A Nanobody Interface with a DUF669 Domain Protein

A tryptophan on one of the target's β-strands offers a binder a broad aromatic ring and a hydrogen-bond donor in a single side chain. The target is a DUF669 domain-containing protein from Bacillota, and the binder is a nanobody of 115 residues.

Target sequence: MADIQDRALGWDEEISQESEFILLDEGDYDFKVEQIEKSYFNGSEKMAPCPQAIVHVLVNNKVKLKTNLFLNTKSEWKLSEFFISIGLKQKGEPLRMNWAAAQGKTGRLTISHREWNGEKYNEVKKFLEPEAKASWTGGTF

Starting nanobody: EVQLVESGGGLVQAGESLRLSCAASGSISNYLALGWYRQPPGKQREGVAAILGNGRIVYAESVKGRFAISKANAKNTVYLQMNSLRPEDTAVYYCKVIMGPDDYWGQGTQVTVSS

This is the structural model for those sequences.
């Protein structure tokens, strides 16, 4: 039996495992924007009603997650973090948002865990600035 | 405003069934996770069942095989089917959703199971 490493399966082999849950270690990962759904947030005591983007991301090329971004001035900095992460906004410069252009873009984000009755599951904690290209730090001068 | 309204609670005999509903004021696809919690008399609130991110369904050990969580996106409603009820299932049941960054709770519905 496979111990802690993978093994090939036969063409006729019985399978029973289902891919229902993958828990990533907390930390930073590459992601791809797979889908953005435009929706509406009805508001709360903390935030007025506003448009809401449901952002579906593929993290580490294996884990699909979703996270919310709110089109409200109180969370404008989170919108900026997202668009900076995917290379559509430059830090310090204003952006006219283009959600269609975000489709398929890549960036980096931080994964943290939430718990339910002691069971952990993945949460998108924040979007990160693009890493500087490693050409300087990995220098082969 | 985000609102969650639970219904379907009441007084039942042990062994009977109840179905709780949680009606949301907006699309339930907006939420990152959905769940049911309960607070038994004199005890802390505890998780009962949830639909987590990625759609994974989880249950507290004490209710596995007896309770079933589901949702109907077209009705913006989350359900908890409670079968084979026991007196220890007596509690106020709460619906909770995770919107990120904030979480939202319903006001609760009382379930009382008599022997």
């Amino acid at each position: 039996m496979a111990d802690i490493q993978d093994r090939a399966l036969g063409w006729d082999e019985e399978i029973s495992q289902e891919s229902e849950f993958i828990l990533l270690d907390e930390g930073d990962y590459d992601f791809k924007v797979e889908q953005i759904e435009k929706s509406y947030f009805n508001g709360s005591e903390k935030m007025a009603p506003c448009p809401q983007a449901i952002v579906h991301v593929l993290v580490n090329n294996k884990v699909k997650l979703k996270t919310n971004l709110f089109l409200n001035t109180k969370s404008e900095w989170k919108l900026s973090e997202f668009f900076i992460s995917i290379g559509l906004k430059q830090k310090g410069e204003p952006l006219r948002m283009n959600w269609a252009a975000a489709q398929g873009k890549t960036g980096r984000l931080t994964i943290s865990h939430r718990e339910w009755n002691g069971e952990k599951y993945n949460e998108v904690k924040k979007f990160l600035e693009p890493e500087a290209k490693a050409s300087w730090t990995g220098g082969t001068f | 405003e985000v609102q969650l309204v639970e219904s379907g609670g009441g007084l039942v005999q042990a062994g009977e069934s109840l179905r709780l509903s949680c009606a949301a004021s907006g699309s339930i696809s907006n939420y990152l996770a959905l769940g049911w919690y309960r607070q038994p008399p004199g005890k802390q609130r505890e998780g009962v069942a949830a639909i987590l991110g990625n759609g994974r369904i989880v249950y507290a050990e004490s209710v596995k095989g007896r309770f079933a969580i589901s949702k109907a996106n077209a009705k913006n409603t989350v359900y908890l089917q409670m079968n084979s009820l026991r007196p220890e299932d007596t509690a106020v049941y709460y619906c909770k959703v995770i919107m990120g960054p904030d979480d939202y709770w319903g006001q609760g519905t009382q379930v009382t199971v008599s022997s």

Nothing here is measured in a laboratory: all structures and outcomes are computed predictions. Residues are numbered sequentially along each chain, without an antibody numbering scheme.

In the starting model, the tryptophan, Trp116, meets the nanobody's framework and CDR2. CDR1 runs alongside target residues Lys66 to Asn68, while CDR3 reaches the target's Phe41, Lys46 and Arg114. Each mutant carries substitutions in the nanobody and is compared with the baseline, the best design up to that point.

1. I98V shortens a CDR3 side chain that rests against the target's Arg114. The mutant outperforms the starting design in silico and becomes the baseline. Val98 keeps the same contact, so the contacts alone do not explain the gain. Valine retains the β-branch with one carbon fewer and may fit more comfortably beside the arginine.

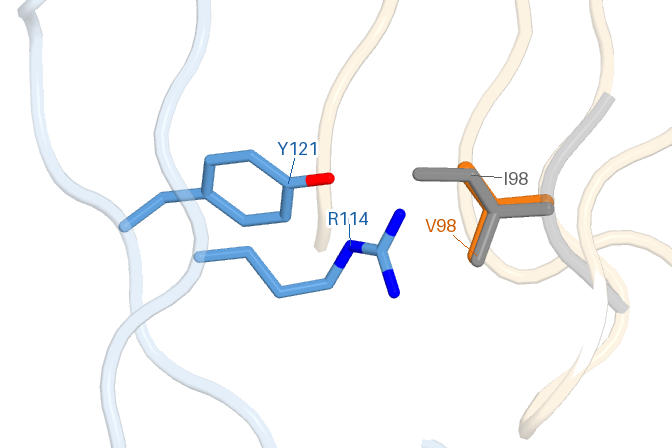
I98V beside target Arg114 and Tyr121, with the old side chain in gray, the new one in orange and target residues in blue. These views use one predicted model apiece and draw its polar contacts as dashes; the text follows the consensus of the predictions, so the two can differ.

2. A50R replaces a CDR2 alanine whose methyl group lies against the target's Trp116. Predicted affinity decreases sharply, and the baseline stands. The model cannot place this mutant with confidence, so its contacts are unknown. A long, charged side chain probably finds no room where a methyl group meets the ring.

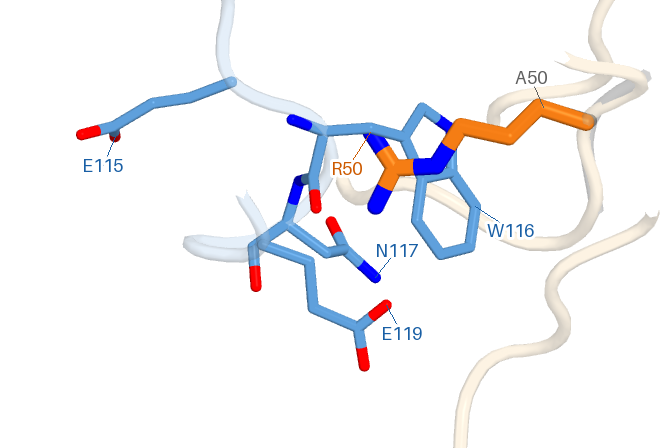
A50R laid onto the baseline pose, near target Glu115, Trp116, Asn117 and Glu119.

3. N30A removes an amide from CDR1. The side chain of Asn30 hydrogen-bonds to the target's Ser39 and Tyr40 backbone and touches Gln52, while its main chain bonds to Gln52 and Asn68. The substitution is predicted to boost binding and is carried forward. Ala30 keeps the backbone bond to Asn68 and now meets the target's Ile54, although nanobody Gly47 loses its bond to target Asn117. Burying an amide costs hydrogen bonds to water, so a small nonpolar contact may be the better bargain here.

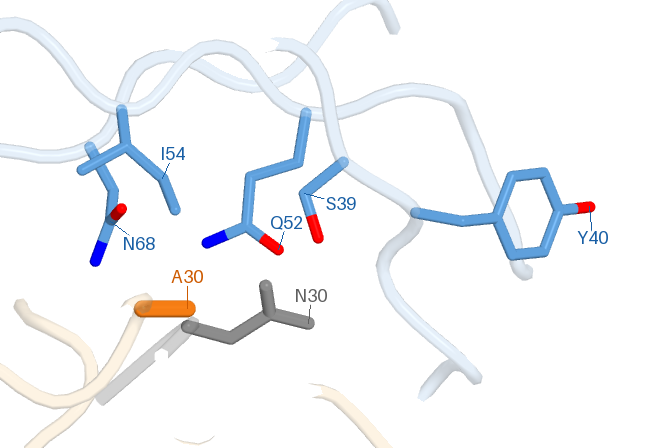
N30A among target Ser39, Tyr40, Gln52, Ile54 and Asn68.

4. N54T alters a CDR2 residue that touches the target's Phe21. The mutant scores level with the baseline and is not retained. Thr54 contacts the target's Leu65 instead, apparently exchanging one modest contact for another of similar value.

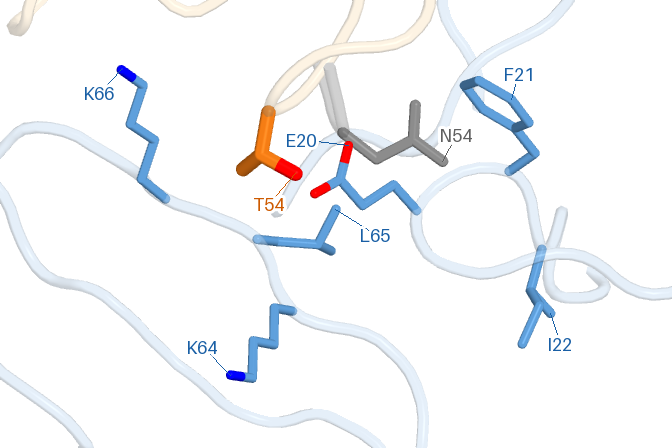
N54T near target Phe21, Lys64, Leu65 and Lys66.

5. G100I adds a branched side chain in CDR3, where glycine only grazes the target's Phe70. This mutant scores far below the baseline and is dropped. No reliable binding geometry emerges. Isoleucine may crowd the target, or the loop may need backbone angles that only glycine adopts easily.

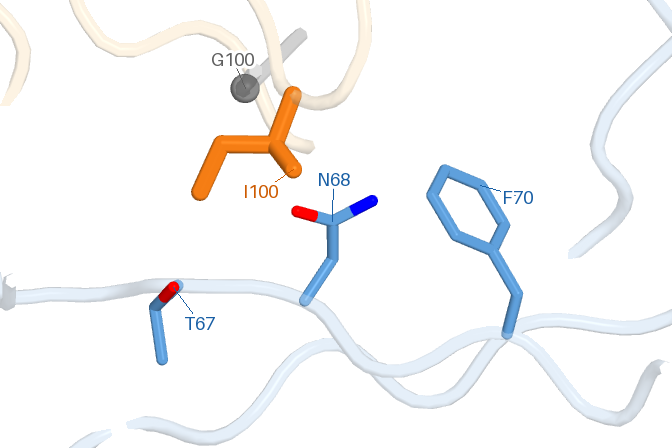
G100I near target Thr67, Asn68 and Phe70.

6. L52F introduces an aromatic ring in CDR2, where leucine nestles against the target's Trp116 and Tyr121. The substitution is predicted to diminish binding greatly, leaving the baseline unchanged. Phe52 touches the same partners, so the difference presumably lies in shape. A rigid, flat ring may fit against these aromatic residues less well than leucine's smaller, branched tip.

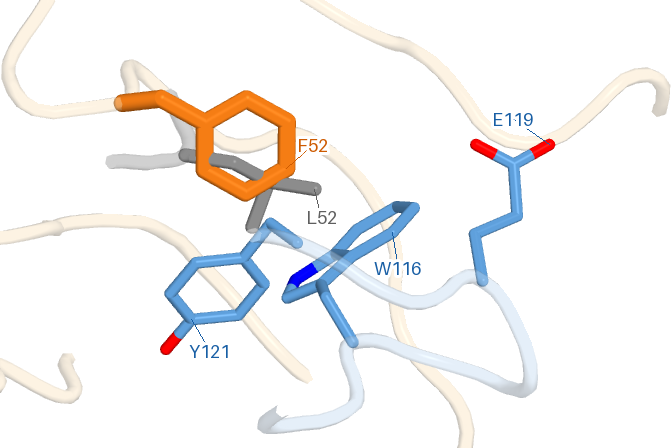
L52F beside target Trp116, Glu119 and Tyr121.

7. A30N, Y31F and G55D are made together. Ala30 touches the target's Ile54 and bonds through its backbone to Asn68, Tyr31 makes a backbone bond to target Lys66, and Gly55 in CDR2 has no lasting partner. The mutant underperforms in silico and is set aside. Asn30 regains its bonds to Ser39 and Tyr40 but leaves Ile54, Phe31 keeps the backbone bond, and Asp55 remains unengaged. Reversing the gain of mutant 3 could explain the decline, although the other substitutions may contribute.

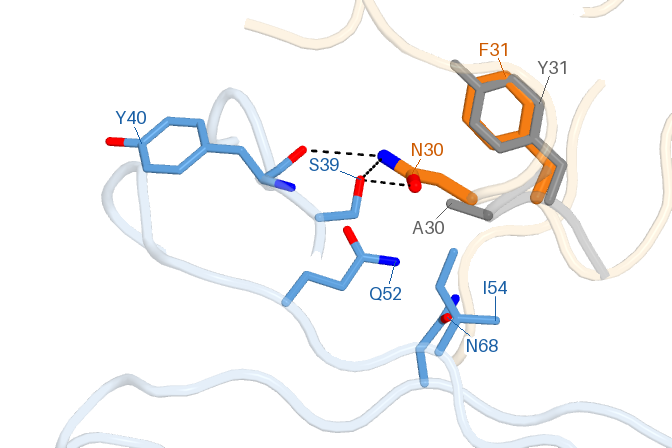
A30N and Y31F, shown with target Ser39, Tyr40, Gln52, Ile54 and Asn68.

8. A30N is next combined with N54D and D103T. In the baseline, Ala30 meets the target's Ile54, Asn54 meets its Phe21, and Asp103 in CDR3 forms a salt bridge with its Arg114. Predicted affinity decreases steeply, and none of the substitutions is kept. The complex is too uncertain for its contacts to be read. Threonine cannot supply the salt bridge, Asp54 could put a charge beside a nonpolar ring, and Asn30 is already disfavored, but their effects cannot be separated.

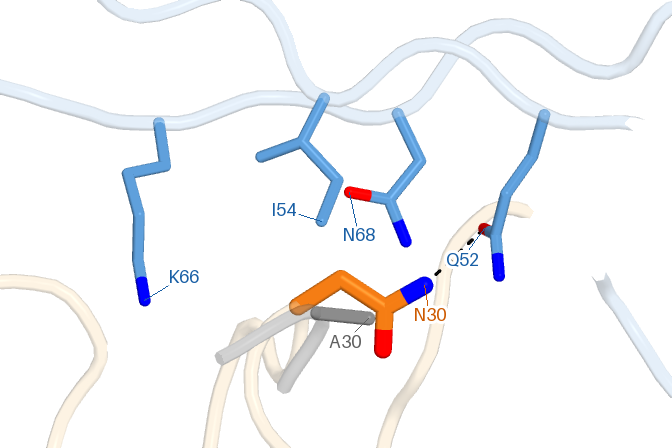
A30N near target Gln52, Ile54, Lys66 and Asn68.

9. G26D, I57G and P101S change one residue in each CDR. Gly26 brushes the target's Asn42, Ile57 makes no consistent contact, and Pro101 lightly touches the target's Phe70 and Arg114. The mutant scores above the baseline and replaces it. Asp26 lies against Asn42 and hydrogen-bonds to both its side chain and its backbone. Gly57 stays clear of the target, and Ser101 skims its Lys78 and Arg114. Target Asn68 also gains a contact with nanobody Leu32, and its bond to the CDR3 backbone shifts from Met99 to Gly100. The carboxylate of Asp26, a good hydrogen-bond acceptor, offers a plausible explanation, but no mutant tests it alone.

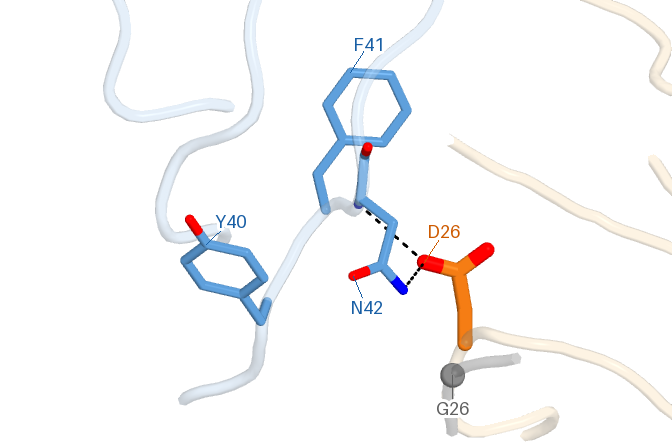
G26D beside target Tyr40, Phe41 and Asn42.

10. S29R, A30I and Y59E are introduced together. Ser29 in this baseline hydrogen-bonds to the target's Glu37 and, through its backbone, to Lys66. Ala30 adjoins target Ile54, and Tyr59 in CDR2 only fringes Trp116. The combination is predicted to diminish binding and is not adopted. Arg29 forms a salt bridge with Glu37, Ile30 adds a contact with target Gln52, and Glu59 stays peripheral, while nanobody Asn54 loses touch with Phe21. The extra bulk in CDR1 may displace the nanobody enough to outweigh the salt bridge, though no single substitution can be blamed.

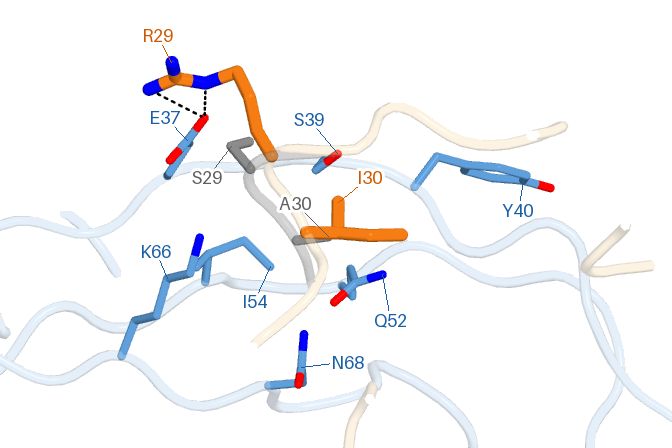
A30I and S29R with target Glu37, Ser39, Gln52, Ile54, Lys66 and Asn68.

11. A30L, made alone, enlarges the side chain that faces the target's Ile54. The mutant underperforms by a wide margin in silico, so Ala30 stays. Leu30 reaches target Ser39 as well as Ile54 and keeps the backbone bond to Asn68. However, nanobody Asp26 loses its bond to the Asn42 backbone, and Ser29 loses its bond to Glu37. Leucine seems to act as a wedge, gaining local contact while lifting neighboring parts of CDR1.

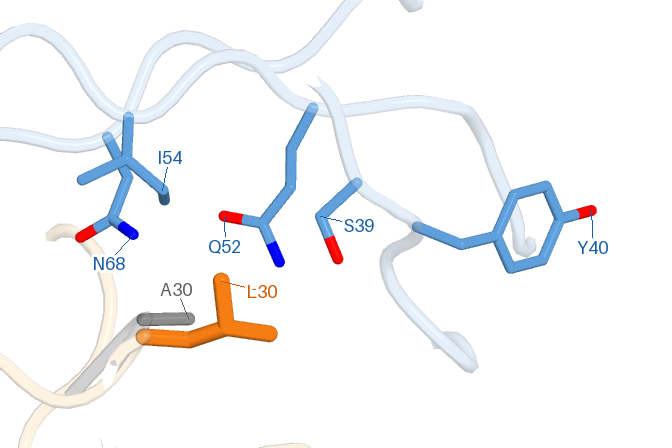
A30L among target Ser39, Tyr40, Gln52, Ile54 and Asn68.

12. D102E lengthens a CDR3 acid that lies against the target's Lys46 and forms a salt bridge with it. Predicted affinity is essentially unchanged, and the baseline keeps aspartate. Glu102 preserves both interactions, probably because the flexible lysine can adjust to an extra methylene group.

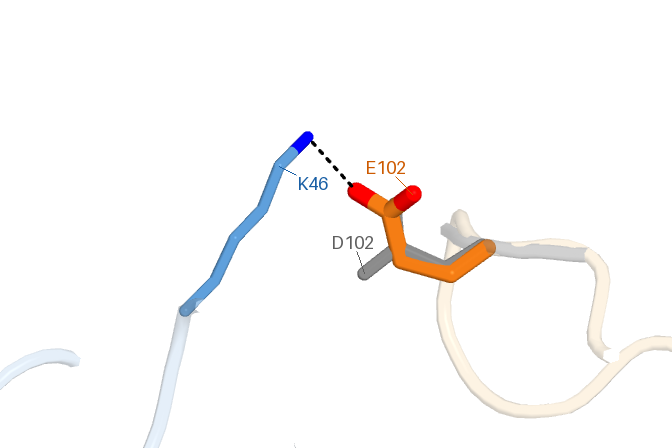
D102E beside target Lys46.

13. S101V exchanges a polar CDR3 side chain for a nonpolar one at a position only just within reach of the target's Lys78 and Arg114. The mutant performs on a par with the baseline in silico and is not taken forward. Val101 retains only a faint contact with Arg114, suggesting that this side chain matters little at the rim of the interface.

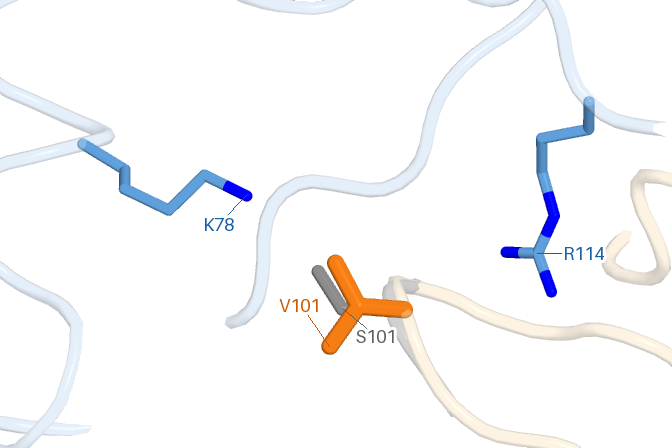
S101V near target Lys78 and Arg114.

14. Y31D puts an acid in place of the CDR1 tyrosine whose backbone bonds to the target's Lys66. The mutant scores well below the baseline, a large loss, and is discarded. Its position on the target cannot be established. Aspartate could in principle make the same backbone bond, so the known contact does not account for the result. The aromatic ring may instead help hold CDR1 in shape.

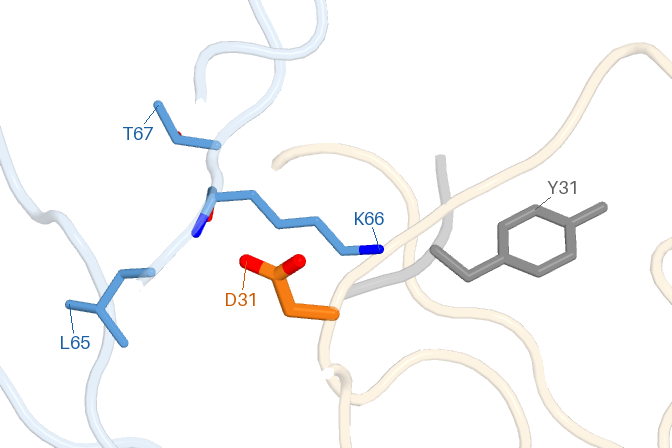
Y31D superimposed on the baseline pose, near target Leu65, Lys66 and Thr67.

15. L32Y enlarges a CDR1 residue that lies along the target's Lys66, Thr67 and Asn68. Predicted affinity decreases, and leucine is retained. Tyr32 still touches Lys66 but leaves Thr67 and Asn68 for the target's Tyr121 and Asn122, hydrogen-bonding to the backbone of the latter. The new bond apparently does not repay the loss of leucine's close fit along the strand.

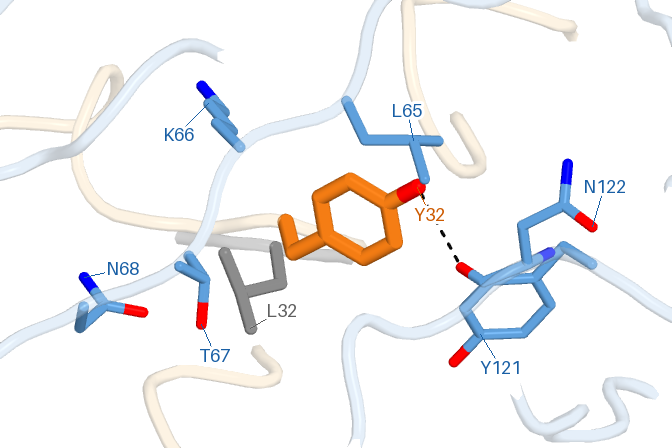
L32Y with target Lys66, Thr67, Asn68, Tyr121 and Asn122.

16. I28V, A30L and D102S are combined. Ile28 in CDR1 has no regular partner, Ala30 touches the target's Ile54, and Asp102 pairs with its Lys46. The set is predicted to diminish binding severely, and the baseline remains. The model gives no dependable arrangement of the chains. A30L is very unfavorable alone and could be sufficient cause, so the effects of trimming Ile28 and removing the Asp102 charge remain unknown.

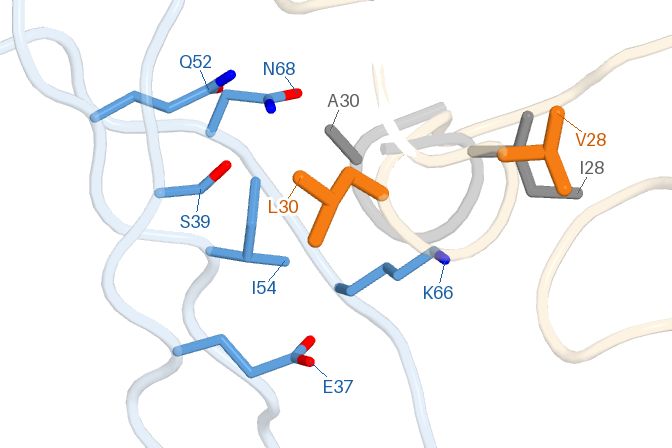
A30L and I28V, shown with target Glu37, Ser39, Gln52, Ile54, Lys66 and Asn68.

The best design overall is mutant 9, which carries G26D, N30A, I57G, I98V and P101S. It scores far above the starting nanobody, and its interface is predicted with confidence.

Final nanobody: EVQLVESGGGLVQAGESLRLSCAASDSISAYLALGWYRQPPGKQREGVAAILGNGRGVYAESVKGRFAISKANAKNTVYLQMNSLRPEDTAVYYCKVVMGSDDYWGQGTQVTVSS

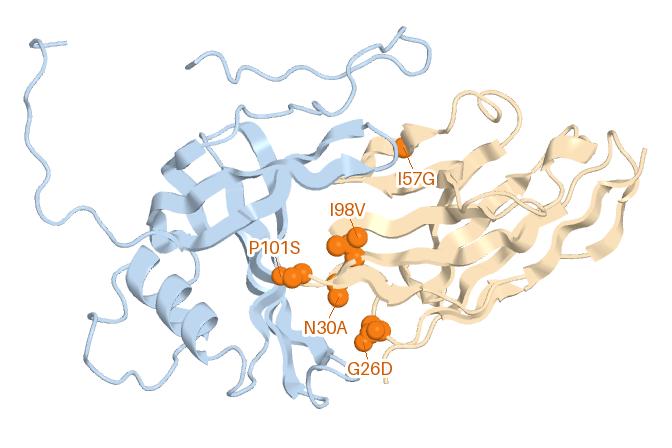
The final complex, with the target in pale blue, the nanobody in pale orange and side chains that differ from the start as orange spheres.

Against this target, the predictions favor compact side chains that let the nanobody sit close. The target's Trp116 is enclosed by nanobody Tyr37, Ala50, Leu52 and Val58, with the methyl group at position 50 and the aliphatic branch at 52 preferred to the larger residues tried. CDR1 follows the target's Lys66 to Asn68 through backbone hydrogen bonds. It fares best with alanine at 30 facing target Ile54, tyrosine retained at 31 and leucine at 32. In CDR3, the predictions favor valine at 98 against target Arg114 and glycine at 100.

Polar partners complete the modelled interface: nanobody Asp26 with target Asn42, Arg56 with Glu119, Asp103 with Arg114, and either acid at 102 with Lys46. The individual worth of these pairs is not established. Positions 54 and 101 tolerate the modest changes tried singly. The predictions argue against added bulk at nanobody positions 30, 32, 50, 52 and 100, and against aspartate at 31. An extra hydrogen bond or salt bridge is no assurance of higher predicted affinity if it comes at the expense of a close fit.